Designing a minibinder for a Halomarina DUF7344 domain-containing protein

Target sequence: MTHTSNAATSTARDPETLPLSVAYDLVRDSSRREVVRLLSAHPGPWTVSSLATELAATEAEADAAAVVDEDPHTRAAVRLYHCHLPRFADADVVTFDAETGTVAPGEFLPSLLPLV

Starting binder: DEEEEDREYYIALKLYKKIARKVKKLGIKMSEQSIFRIVRDIVKKAEGYDGRDIEFDIFAFIYLIEAIQ

Predicted starting complex, target first:
């Protein structure tokens, strides 16, 4: 007969997990969801440029009727650099070096994968 | 937050396109990442966000071209 031992319901100090509200906010954007999928499937090496290439290909397939005044790659790259990657880095979902443009999986990337 | 991000994105995109076009016109070889860093520095220093301020864009662009030599 196995003895059932209850783990004490102690409150964890300073959680080491990504808050759900932050996680849901991060995955609201379709491009951010695709970044999570890409990094999870292929951890690296990535740059803003190489991620932008993958995102631009996805946008071109989904939005054949849209007319924009700029290259889809450039649009994706600028949004990654200035918006998506800083938000991911602030939440430790990616590591992002803005000086070199390099991107790698961060501590909490696995926390987002089930949500995308 | 979302509105603020959209504004920065819009400004950054316009600056990127202006710098990339001017760099190409001048025959300067510059990587995409180098242009990202220049745009980032402009956005942070200017704190400005009026996408219709062409005088600011021109002045900043000339200054930055000289700085990246």
């Amino acid at each position: 007969m196995t003895h059932t031992s209850n783990a004490a319901t102690s409150t964890a100090r300073d959680p080491e997990t990504l808050p759900l509200s932050v996680a849901y906010d991060l995955v609201r954007d379709s491009s951010r969801r695709e970044v999570v999928r890409l990094l999870s499937a292929h951890p690296g090496p990535w740059t803003v440029s190489s991620l932008a290439t993958e995102l631009a290909a996805t946008e071109a397939e989904a939005d054949a009727a849209a007319v924009v005044d700029e290259d889809p790659h450039t649009r994706a790259a600028v949004r990654l650099y200035h918006c998506h990657l800083p938000r991911f880095a602030d939440a430790d979902v990616v590591t992002f070096d803005a000086e070199t443009g390099t991107v790698a999986p961060g501590e909490f990337l696995p926390s987002l994968l089930p949500l995308v | 937050d979302e509105e603020e991000e959209d504004r920065e994105y819009y400004i950054a995109l316009k600056l990127y396109k202006k710098i990339a076009r001017k760099v190409k016109k001048l025959g300067i070889k510059m990587s995409e990442q180098s242009i990202f860093r220049i745009v980032r520095d402009i956005v942070k220093k200017a704190e400005g966000y009026d996408g219709r301020d062409i005088e600011f864009d021109i002045f900043a662009f000339i200054y930055l071209i000289e700085a990246i030599q």

All structures and outcomes here are computed, and no experiment backs them.

1. The first mutant swaps Q33R and R37Y in helix 2 of the starting binder, our initial reference. Q33 hydrogen-bonds to the target's A98 and E99 backbone and touches T100; R37 also bonds to the E99 backbone. Is the pair predicted to enhance affinity, reduce it or leave it alone? Reduce it sharply. No reliable binding pose emerges, perhaps because the new side chains fit this target loop poorly.

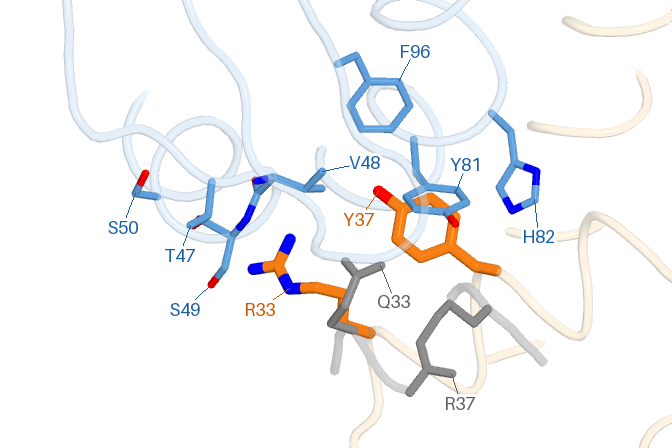
Q33R and R37Y overlaid on the reference pose near target V48, Y81 and H82, with old side chains gray, new ones orange and target residues blue. In every panel, a dashed line is a polar contact in that particular model; a bond that most other predictions lack is treated as absent in the text.

2. E5D and E8R lie in helix 1. E5 forms a salt bridge with target R87, while E8 has no lasting contact. Does the model give the target a stronger partner? Yes, and this mutant becomes the reference. D5 keeps the bridge and touches target C83, and R8 rests against target H82. The binder's E2 also gains salt bridges to target R32 and R87, and its L13 meets target R75. The broader contact probably helps, though neither swap can be credited alone.

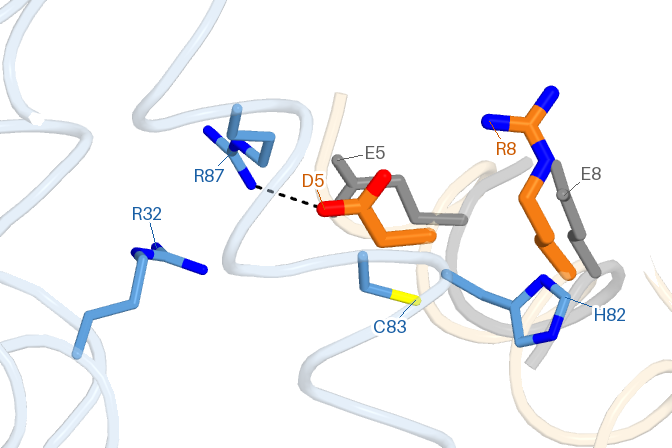
E5D and E8R with target R32, H82, C83 and R87.

3. Next come L13F and R37Q. L13 sits against target R75 and V78, and R37 bonds to the target's E99 backbone. Does predicted affinity rise or fall? It falls. F13 keeps its neighbours and adds target T74, while Q37 touches E99 without the hydrogen bond. Losing that bond and a positive charge beside an acid may outweigh the added packing.

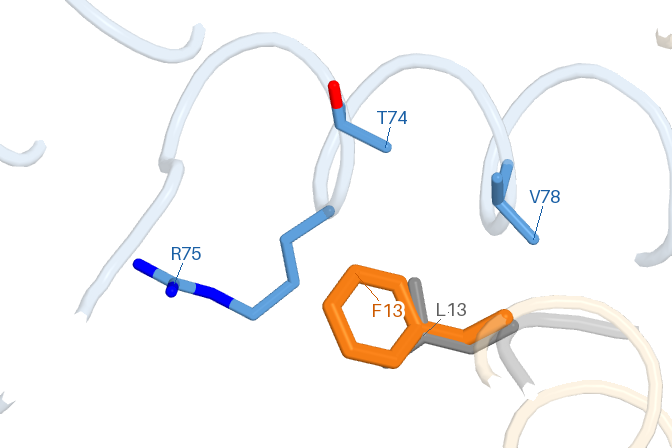
L13F with target T74, R75 and V78.

4. R8G and K17R alter helix 1, where R8 touches target H82 and K17 touches target E70. How would you categorise their predicted effect? Strongly affinity-reducing. G8 loses the contact and R17 only grazes E70. Glycine removes a packing surface and tends to destabilise helices, making it the likelier cause.

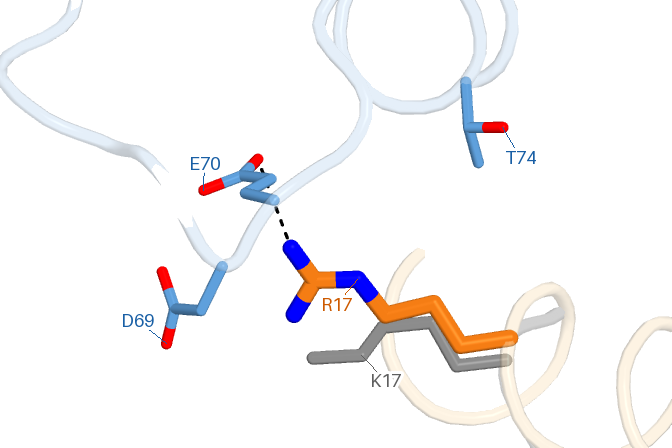
K17R with target D69, E70 and T74.

5. Consider Y16R with R40K. Y16 covers target T74 and V78, while R40 lies against target Y81 and forms a salt bridge with E99. Is a stronger partner predicted? No, a far weaker one, with no dependable pose. Lysine preserves the charge at 40, so suspicion falls on replacing an aromatic ring with a charged group beside hydrophobic V78.

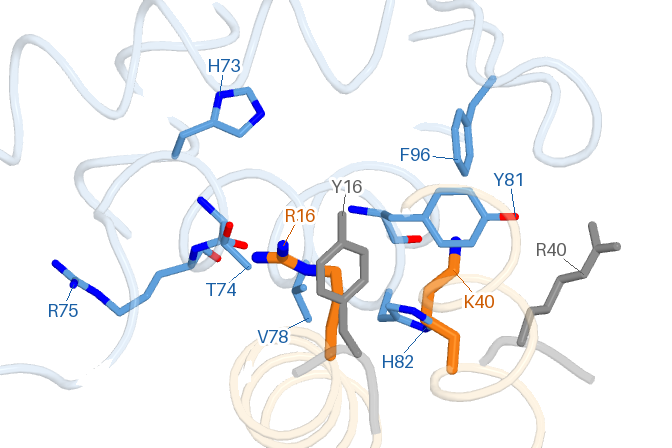
Y16R and R40K overlaid on the reference pose near target T74, V78 and Y81.

6. R21Q changes a helix 1 residue with no regular target contact, and E32Q changes a helix 2 residue that hydrogen-bonds to target S49 and H73. Is affinity expected to be gained or lost? Neither, so the reference stays. Q21 remains unengaged, Q32 merely brushes target H73, T74 and A77, and the binder's L13 leaves target R75. The lost hydrogen bonds appear to contribute little.

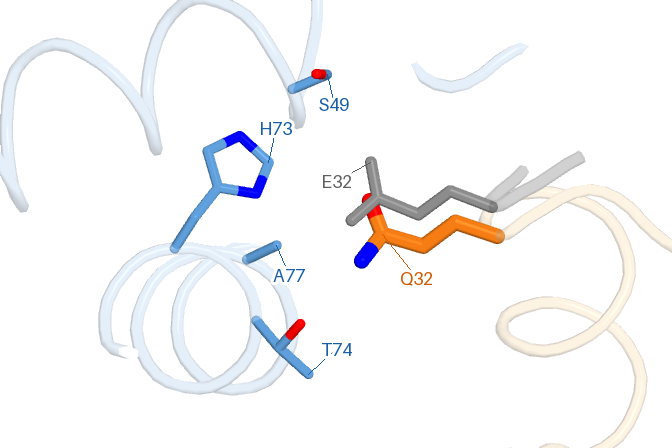
E32Q with target S49, H73, T74 and A77.

7. L13Y replaces the leucine on target R75 and V78, and R37K replaces the arginine bonded to the target's E99 backbone. Which category does the prediction fall in? Affinity-neutral. Y13 leaves V78, touches target E70, T74 and R75, and bonds to the D71 backbone, while K37 forms a salt bridge with E99. The binder's Y9 gains a hydrogen bond to E70, but its D6 loses a bridge to target R79. Gains and losses may cancel.

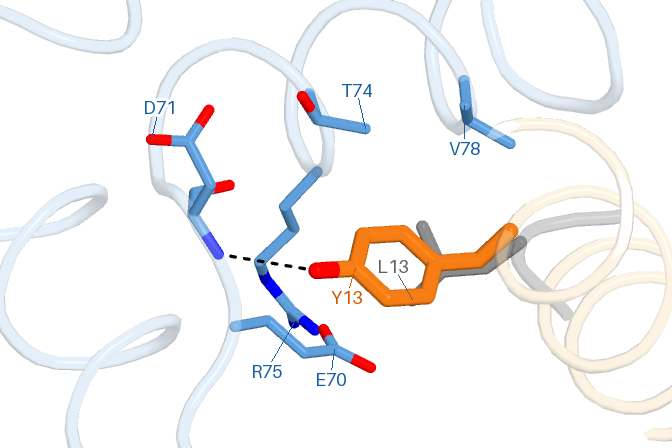
L13Y with target E70, D71, T74, R75 and V78.

8. In the D5G, R21Y mutant, the residues replaced are an aspartate that touches target C83 and pairs with R87, and an arginine with no stable contact. Does the target get a stronger partner in the model? No, a much weaker one. G5 hardly reaches C83 or R87, Y21 engages nothing, and the binder's Q33 loses its bond to the target's E99 backbone. The missing salt bridge and a glycine within the helix are plausible causes.

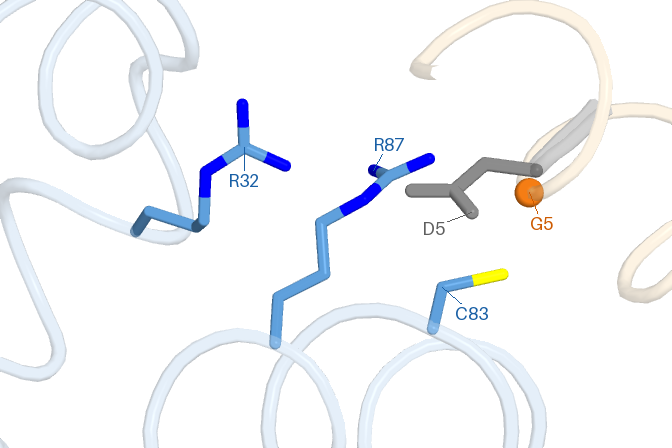
D5G with target R32, C83 and R87.

9. E2D shortens the acid paired with target R32 and R87, and I11R changes a helix 1 residue that makes no consistent contact. Does the mutant gain or lose predicted affinity? It stays about level. D2 keeps only the R87 bridge, R11 finds no partner, and the binder's L13 slips off target R75. The bridge to R32 seems dispensable here.

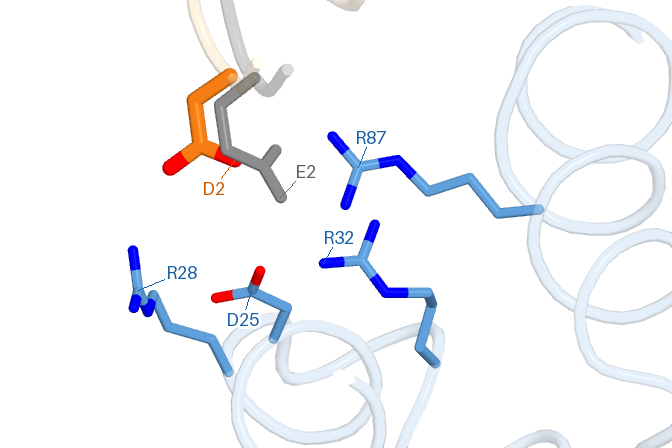
E2D with target D25, R28, R32 and R87.

10. Q33L and F36L put leucines in helix 2. Q33 bonds to the target's A98 and E99 backbone and touches T100; F36 lies against target V48, A77, V78 and Y81. Is the predicted effect enhancing, reducing or neutral? Enhancing, and this mutant is the new reference. L33 keeps only the T100 contact. L36 retains V78 and Y81, and its backbone hydrogen-bonds to target H82, while the binder's E32 loses its bond to target S49. Leucine may let the helix sit more comfortably, but the contacts do not show which swap helps.

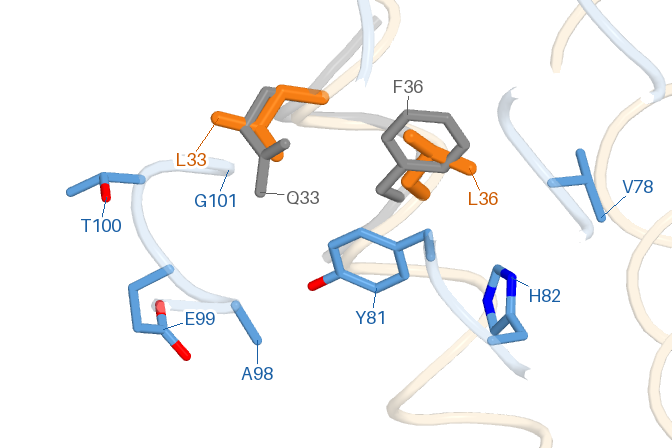
Q33L and F36L with target V78, Y81, H82, E99 and T100.

11. V39A trims a helix 2 residue touching target H82, and F56R changes a loop residue with no persistent target contact. Is the modelled partner stronger? No, it is about equivalent. A39 only skims H82, R56 stays unengaged, and the binder's L36 loses its backbone bond to H82. Neither that bond nor the valine's bulk looks essential.

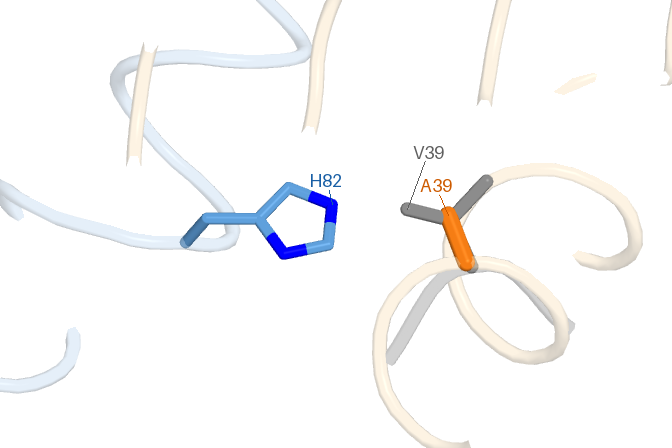
V39A with target H82.

12. D1S changes the binder's first residue, which holds no contact, and R40K changes the arginine lying on target Y81. Which way does predicted affinity move? It hardly moves. S1 remains free, and K40 still lies on Y81. This tolerance for lysine points to Y16R as the trouble in mutant 5, although the reference has since changed.

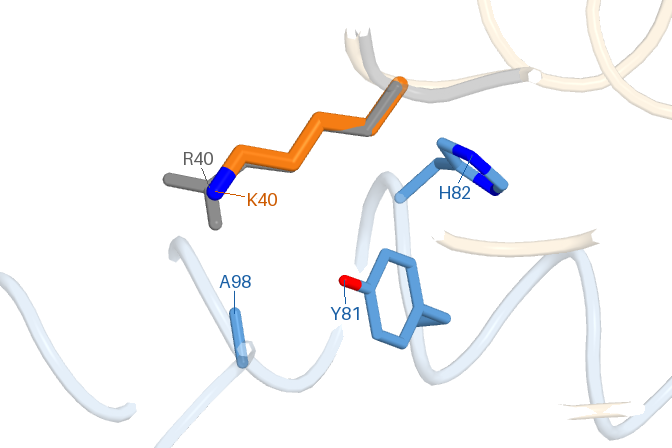
R40K with target Y81, H82 and A98.

13. Now E2D comes with R40A. E2 pairs with target R32 and R87 but sits near the like-charged D29, and R40 touches target Y81. How does the model categorise this pair? Affinity-neutral. D2 keeps its salt bridges and A40 still touches Y81, though the binder's L36 loses its bond to target H82. Position 40 apparently needs neither length nor charge.

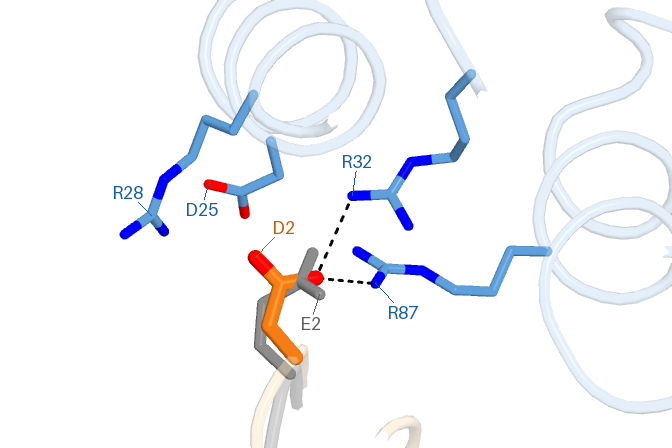
E2D with target D25, R28, R32 and R87.

14. K17I replaces a lysine that now only grazes target E70, and R40V replaces the arginine on target Y81. Would you expect a stronger partner? The prediction is a weaker one. I17 has no lasting contact, V40 touches Y81 and H82, and the binder's L33 reaches target G101. However, the binder's R8 and L36 both lose their interactions with H82. Since alanine is tolerated at 40, valine's branched shape or the lost charge at 17 may be responsible.

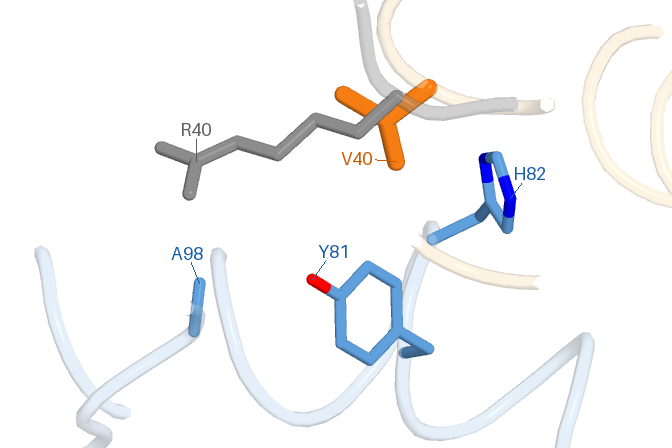
R40V with target Y81, H82 and A98.

15. Take D6K with L36A. D6 forms a salt bridge with target R79; L36 sits against target V78 and Y81 and bonds through its backbone to H82. Is predicted affinity gained or lost? Much is lost, and the model finds no trustworthy pose. Lysine would face a like charge, and alanine would leave a hydrophobic patch poorly covered. Either could be decisive.

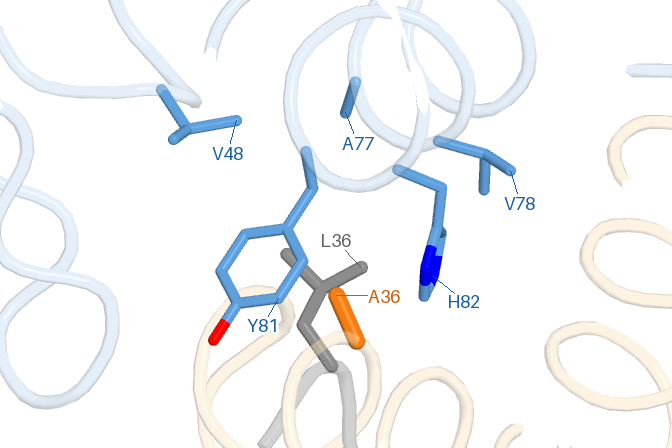
L36A with target V48, A77, V78, Y81 and H82.

16. E2A removes the acid paired with target R32 and R87, while L13Y replaces the leucine on target R75 and V78. What is the predicted category? Affinity-reducing. A2 loses its contacts, whereas Y13 keeps the old ones and adds target E70 and T74. The binder's Y9 gains E70 and R75, but D5 leaves target C83 and L36 loses its bond to target H82. Because L13Y was part of neutral mutant 7, the missing acid is the likelier cause.

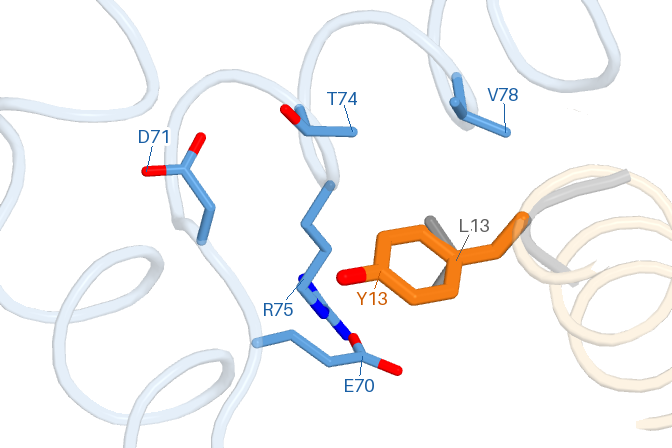
L13Y with target E70, D71, T74, R75 and V78.

17. L13K and E32W affect both helices. L13 rests on target R75 and V78, and E32 hydrogen-bonds to target H73. Does this make a stronger partner in the model? No, a far weaker one, without a credible pose. Lysine brings positive charge beside R75, and tryptophan may be too bulky near H73; their effects cannot be separated.

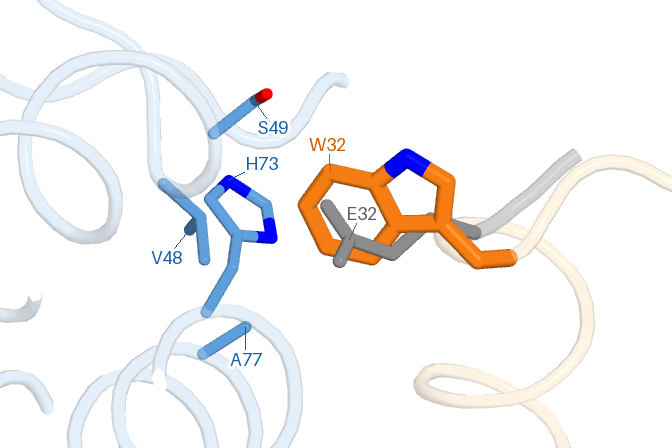
E32W with target V48, S49, H73 and A77.

18. D5Y and R8Q change helix 1, where D5 touches target C83 and pairs with R87, and R8 lies against target H82 and C83. Does computed affinity go up or down? Down. Y5 touches C83 and R87 and hydrogen-bonds to target D90, but cannot form the salt bridge. Q8 scarcely meets H82, and the binder's D6 loses its bridge to target R79. The new hydrogen bond apparently cannot repay these losses.

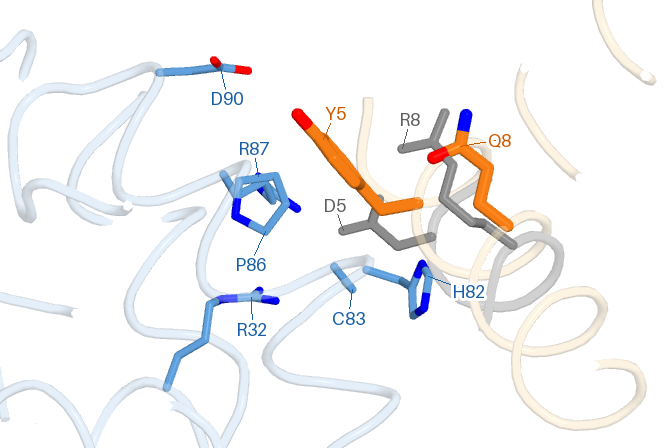
D5Y and R8Q with target H82, C83, R87 and D90.

The best design overall is mutant 10, carrying E5D, E8R, Q33L and F36L. Its interface is confidently modelled, and its predicted binding is far better than that of the start.

Final binder: DEEEDDRRYYIALKLYKKIARKVKKLGIKMSELSILRIVRDIVKKAEGYDGRDIEFDIFAFIYLIEAIQ

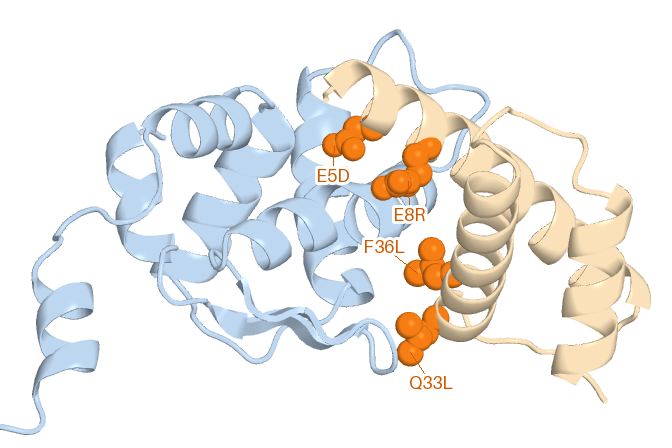
The final complex, with the target pale blue, the binder pale orange and side chains that differ from the start as orange spheres.

The predictions favor a binder that covers the target helix bearing V78, Y81 and H82 with hydrophobic and aromatic side chains: Y9, L13, Y16 and L36, with A12 against H82. Alongside, they favor acids at binder positions 2, 5 and 6 facing target R32, R87 and R79, and arginine at 8 against H82 and C83. At the target's loop, leucine at 33 suits T100, and a positive residue at 37 suits E99. Binder positions 39 and 40 tolerate alanine, and 32 tolerates glutamine.

Because every mutant carries paired swaps, the warnings are inferences. The predictions argue against glycine in helix 1, removing or reversing its interface acids, positive charges at 13 or 16, alanine at 36, and very bulky residues at 32 or 33. Aromatic rings at 13 add contacts, but no mutant carrying one improves predicted binding.